# Design review: a minibinder for an MPN domain-containing protein

The target is an MPN domain-containing protein from Monodopsidaceae.

Target sequence: MVELQALPTLKILLHTAKYPHAEVCGLLLGPVNDVPIIDDAVPLFHHITVGPLMETAFLMVEQYANSEGKRLAGFYHAAAQANGPETHPFMVTLVGKELASHRPDAILLRVKNEALSSRAAVPFEVLPLPGVEGAPKVEPVTVSPRGIQAFDQVSGNGKFAACRSLVDMDEHFDDARRDFRNRHIGDYL

Starting binder: DFRLIRAFKELLLWLIKVHVRRNGSAEESREMVEKIQLNIEYLEDVFEGDEEARALIDELREEVKREFLDELEEQGDEEAAEEVAEAFDELERR

All structures and outcomes described here are computed predictions, and none has been confirmed by experiment.

Round 1. F8A is predicted to bind far worse than the starting design. Phe8, on the binder's first helix, lies against the target's Thr56, Met60 and Phe173, and with alanine in its place the binder can no longer be positioned reliably. Cutting the ring back to a methyl group probably leaves a gap over this largely nonpolar surface. The starting design remains the current lead.

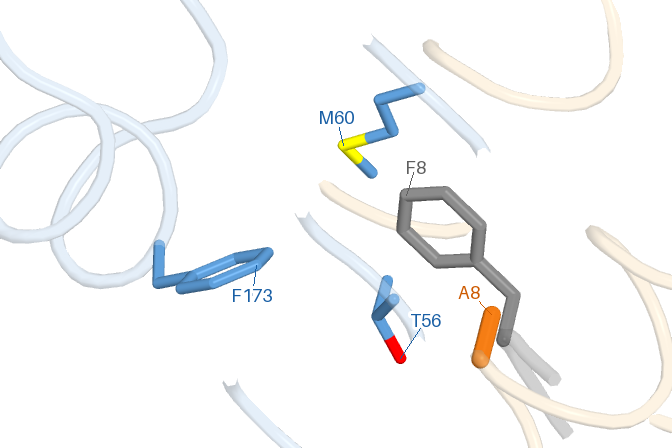
F8A beside target Thr56, Met60 and Phe173, with the old side chain in gray, the new one in orange and the target's residues in blue. These views use one predicted model apiece and draw its polar contacts as dashes; the discussion ignores those that don't recur across predictions.

Round 2. With A7V, the modelled interface deteriorates sharply. Binder Ala7 rests against target Thr56, while the valine variant yields no trustworthy arrangement of the two chains. The helices may approach too closely here to admit two more methyl groups, and valine also suits a helix less well than alanine. Ala7 stays.

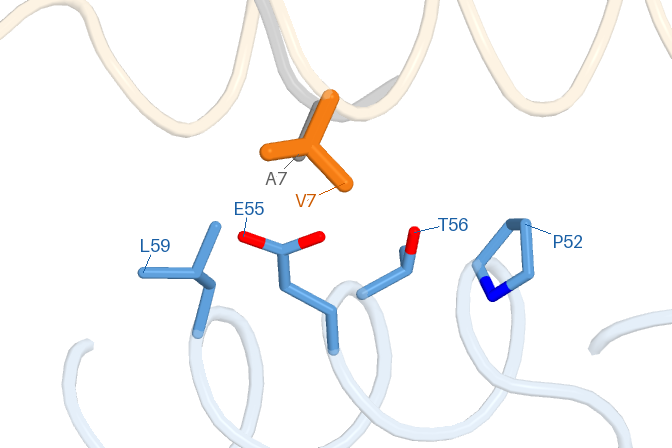
A7V with target Pro52, Glu55, Thr56 and Leu59.

Round 3. L4I is expected to reduce affinity. Leu4, near the start of the first helix, touches the target's Leu59, Met60 and Gln63; with isoleucine, the binding position becomes uncertain. The two side chains are equal in size and similarly hydrophobic, so shape is the likely cause: isoleucine branches right beside the backbone, whereas leucine branches farther out. The swap is dropped.

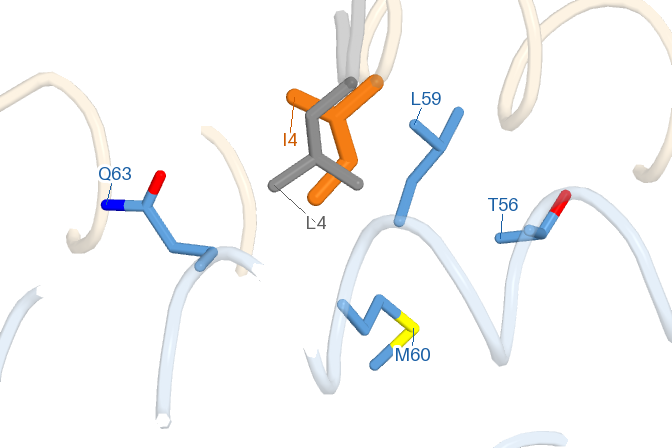
L4I with target Thr56, Leu59, Met60 and Gln63.

Round 4. K35S is expected to enhance affinity. Lys35, on the binder's second helix, leans on target Asp174, whereas serine only grazes the stretch from Phe173 to Ala176. Elsewhere, binder Ala7 meets Glu55 and binder Leu38 meets Ala176. Against that, binder Arg3 loses its salt bridge to Glu62, binder Tyr42 leaves Phe180, and binder Glu10 comes near the like-charged Glu55. These mixed changes do not settle the cause, but a short side chain may let the helix sit more comfortably against the target's loop. The Ser35 design becomes the current lead.

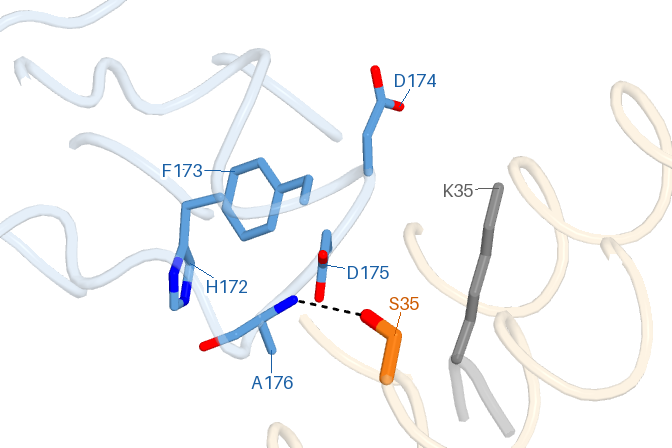
K35S with target His172, Phe173, Asp174, Asp175 and Ala176.

Round 5. The modelled interface deteriorates badly with Y42V. In the current lead, Tyr42 extends from the second helix to target Met60, and the valine variant has no dependable placement on the target. Aromatic rings sit well against methionine, and valine is probably too short to span the same distance. Tyr42 is retained.

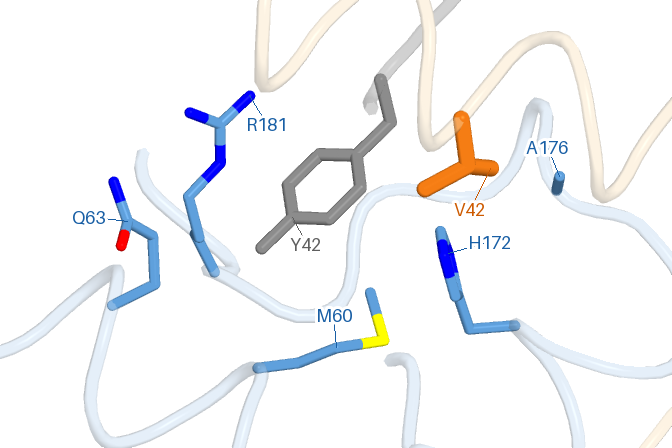
Y42V with target Met60, Gln63, His172, Ala176 and Arg181.

Round 6. L4V is predicted to bind much worse than the current lead. Binder Leu4 now contacts the target's Leu59 and Met60, and replacing it again leaves the arrangement of the complex in doubt. Valine shares isoleucine's early branch and is smaller as well. Together the two swaps suggest that this site needs leucine's reach and shape, and Leu4 is kept.

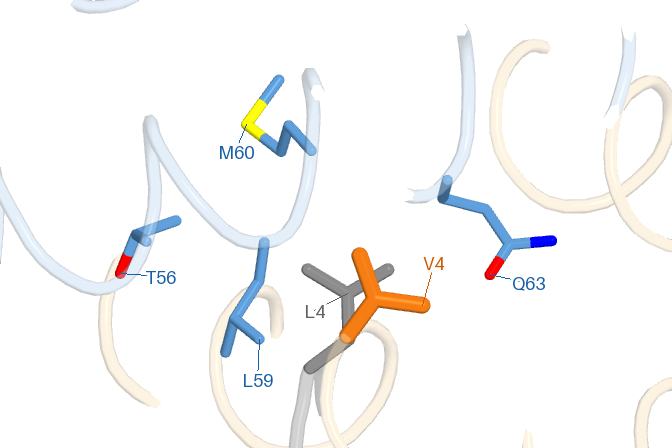
L4V with target Thr56, Leu59, Met60 and Gln63.

Round 7. With L11M, the modelled interface improves. Leu11, on the first helix, touches the target's Pro52, Leu53, Thr56 and Phe173, and methionine keeps all of these except Pro52. Binder Trp14 also gains contact with Leu53, while binder Ala7 loses Glu55. Methionine is hydrophobic but unbranched and flexible, so it may fit between these residues in a way that lets the neighbouring helix turn settle closer. Met11 joins Ser35 in the current lead.

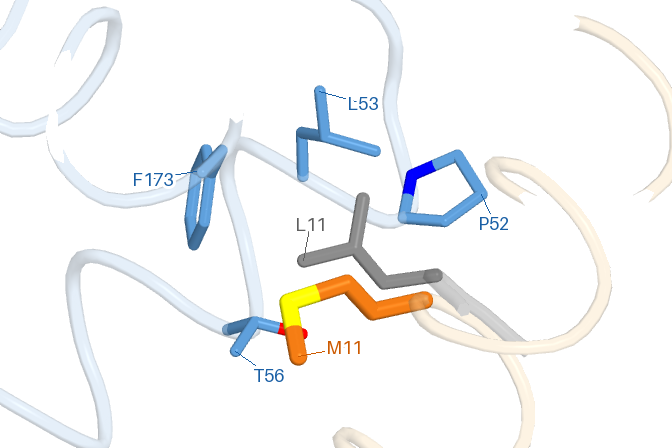
L11M with target Pro52, Leu53, Thr56 and Phe173.

Round 8. N39F is expected to enhance affinity greatly. Asn39, on the second helix, only brushes target Ala176, whereas phenylalanine lies against His172, Phe173 and Ala176. On the first helix, binder Leu15 also comes into contact with target Leu53. The likely explanation is that a large nonpolar ring covers a patch that the small polar amide left mostly unused, with the target's own rings as suitable partners. The current lead now carries L11M/K35S/N39F.

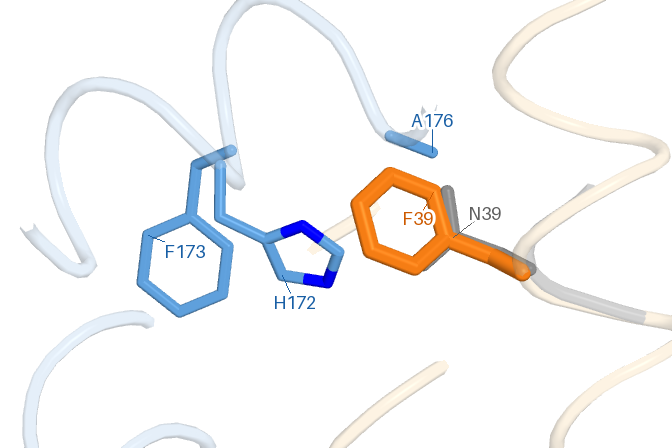
N39F with target His172, Phe173 and Ala176.

Round 9. S35R is predicted to bind worse. In the current lead, binder Ser35 makes a hydrogen bond to the backbone of target Ala176. Arginine instead bonds to the backbone of Asp174 and lies along that residue, while binder Leu15 loses both Leu53 and Phe173. A positive charge near an aspartate might look attractive, but both lysine and arginine trail serine here. A long side chain may shift the binder enough to cost contacts elsewhere. Ser35 stays.

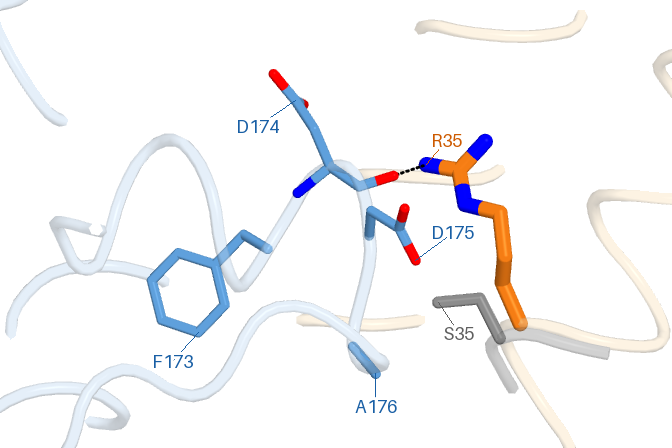
S35R with target Phe173, Asp174, Asp175 and Ala176.

Round 10. Q75A leaves predicted affinity essentially unchanged. The position is on the binder's third helix, and neither glutamine nor alanine makes a lasting contact with the target. Both residues are comfortable in a helix, so little effect is a reasonable result this far from the interface. The current lead keeps Gln75.

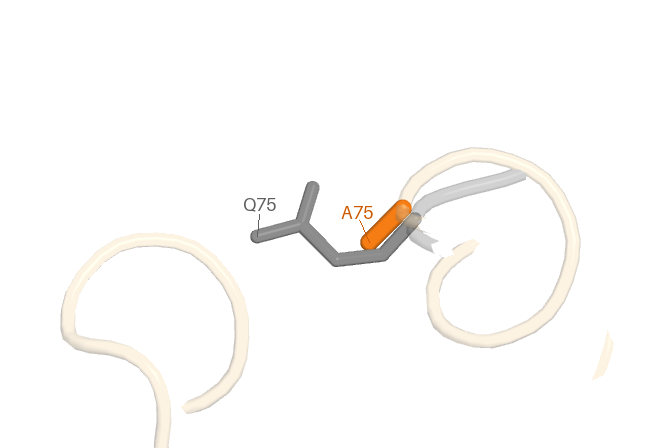
Q75A, with no target residue close enough to be drawn.

Round 11. F39V is expected to reduce affinity severely. The binder gives up the ring that meets the target's His172, Phe173 and Ala176, and no convincing bound arrangement emerges with valine. Since both asparagine and valine fall far short of phenylalanine, a nonpolar side chain alone seems insufficient; the patch probably needs the ring's length and flat face. Phe39 is retained.

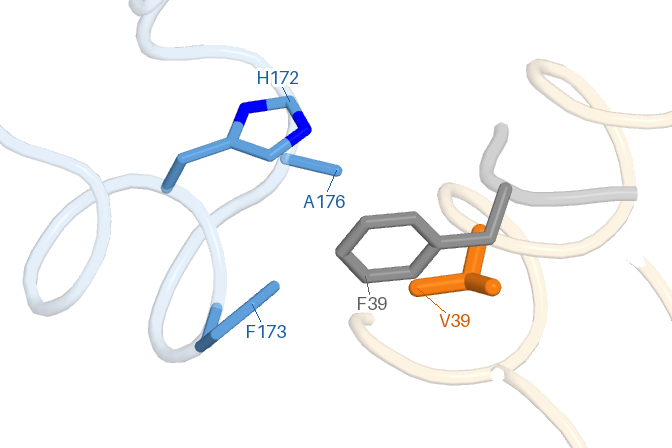
F39V with target His172, Phe173 and Ala176.

Round 12. The modelled interface deteriorates with L38F. Leu38, on the second helix, sits against the target's Ala176 and Arg177, and phenylalanine touches the same residues, so the contacts do not explain the loss. A rigid ring may simply fit this loop less well than leucine while reaching no new partner. The swap is not carried forward.

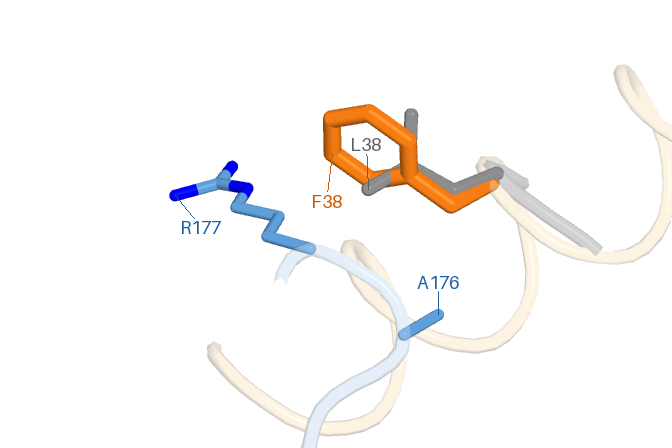
L38F with target Ala176 and Arg177.

Round 13. F8Y is predicted to bind far worse. At this stage binder Phe8 contacts the target's Thr56 and Met60, and tyrosine does the same. The losses appear elsewhere: binder Leu15 parts from Phe173, and binder Tyr42 from Met60. The added hydroxyl may crowd the site or be buried without a hydrogen-bonding partner, disturbing both helices. Taken with the alanine result, this points to a space closely matched to phenylalanine, which stays.

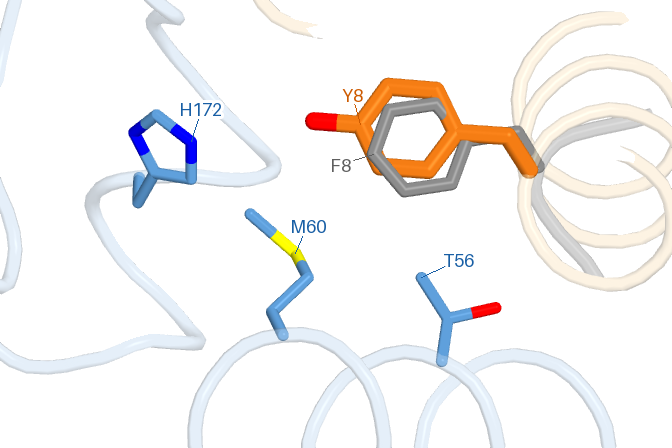
F8Y with target Thr56, Met60 and His172.

Round 14. M11F is expected to reduce affinity by a wide margin. Phenylalanine keeps methionine's contacts with the target's Leu53 and Phe173 but loses Thr56. Binder Leu4 regains Met60, yet binder Leu15 separates from Leu53 and Phe173, and the hydrogen bond from binder Ser35 to the Ala176 backbone disappears. The bulky ring probably cannot adapt to the space as methionine does, and so displaces its neighbours. The current lead keeps Met11.

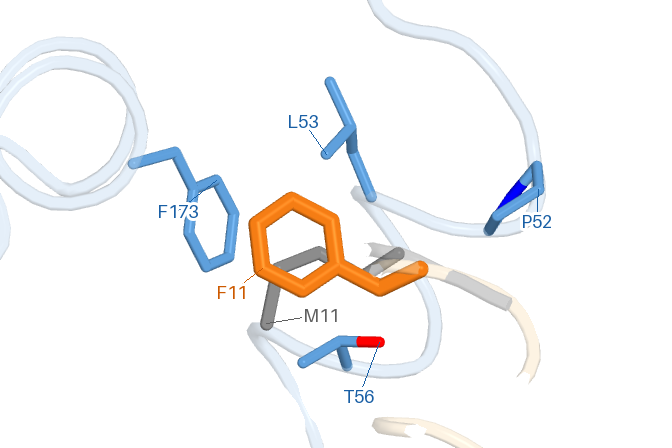
M11F with target Pro52, Leu53, Thr56 and Phe173.

Round 15. With M11L, which restores the original residue, the modelled interface deteriorates greatly. Leucine touches the target's Leu53, Thr56 and Phe173 just as methionine does, and binder Ala7 recovers Glu55. However, Leu15 loses Leu53 and Phe173 and Ser35 loses its bond to Ala176, as in the previous round. Methionine's advantage therefore seems to lie in letting the surrounding contacts form. The gap is wider than in round 7, which suggests that it matters more once Phe39 is also against target Phe173. Met11 stays.

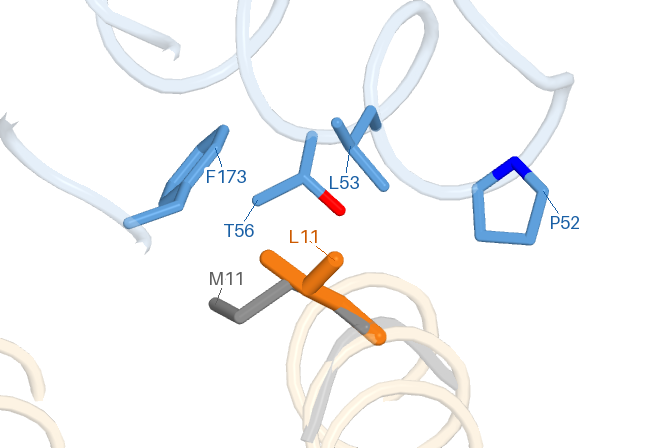
M11L with target Pro52, Leu53, Thr56 and Phe173.

The best design overall is the one reached in round 8, L11M/K35S/N39F. It is predicted to bind far better than the starting design, and its interface is modelled with confidence.

Final binder: DFRLIRAFKEMLLWLIKVHVRRNGSAEESREMVESIQLFIEYLEDVFEGDEEARALIDELREEVKREFLDELEEQGDEEAAEEVAEAFDELERR

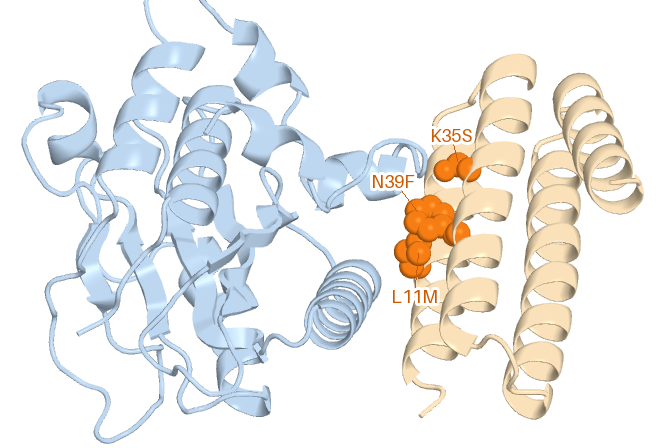
The whole final complex, with the target in pale blue, the binder in pale orange and the side chains that differ from the start as orange spheres.

The predictions favor a mostly hydrophobic face formed by the binder's first two helices. It covers the target's helical surface at Leu53, Thr56, Leu59 and Met60, together with His172, Phe173 and the adjoining loop. On the first helix, the preferred residues are leucine at position 4 against Leu59, a small alanine at 7 whose backbone hydrogen-bonds to Thr56, phenylalanine at 8 over Thr56 and Met60, and flexible methionine at 11 among Leu53, Thr56 and Phe173. Binder Arg3, Trp14 and Leu15 extend this face, though none was varied.

On the second helix, the predictions favor a short serine at 35 that can bond to the Ala176 backbone, and leucine at 38 against Ala176 and Arg177. They also favor aromatic rings at 39, facing His172 and Phe173, and at 42, reaching Met60. Binder Val46, also untested, meets Gln63 at the edge.

The choices to avoid, by these predictions, are side chains that branch beside the backbone at 4 and 7, small replacements for the rings at 8, 39 and 42, and a hydroxyl on the ring at 8. Leucine or phenylalanine at 11, phenylalanine at 38 and long, positively charged residues at 35 are also disfavored. Across this interface, expected affinity depends on the shape of each side chain as well as its hydrophobicity, and a swap that keeps its own contacts can still cost those of its neighbours.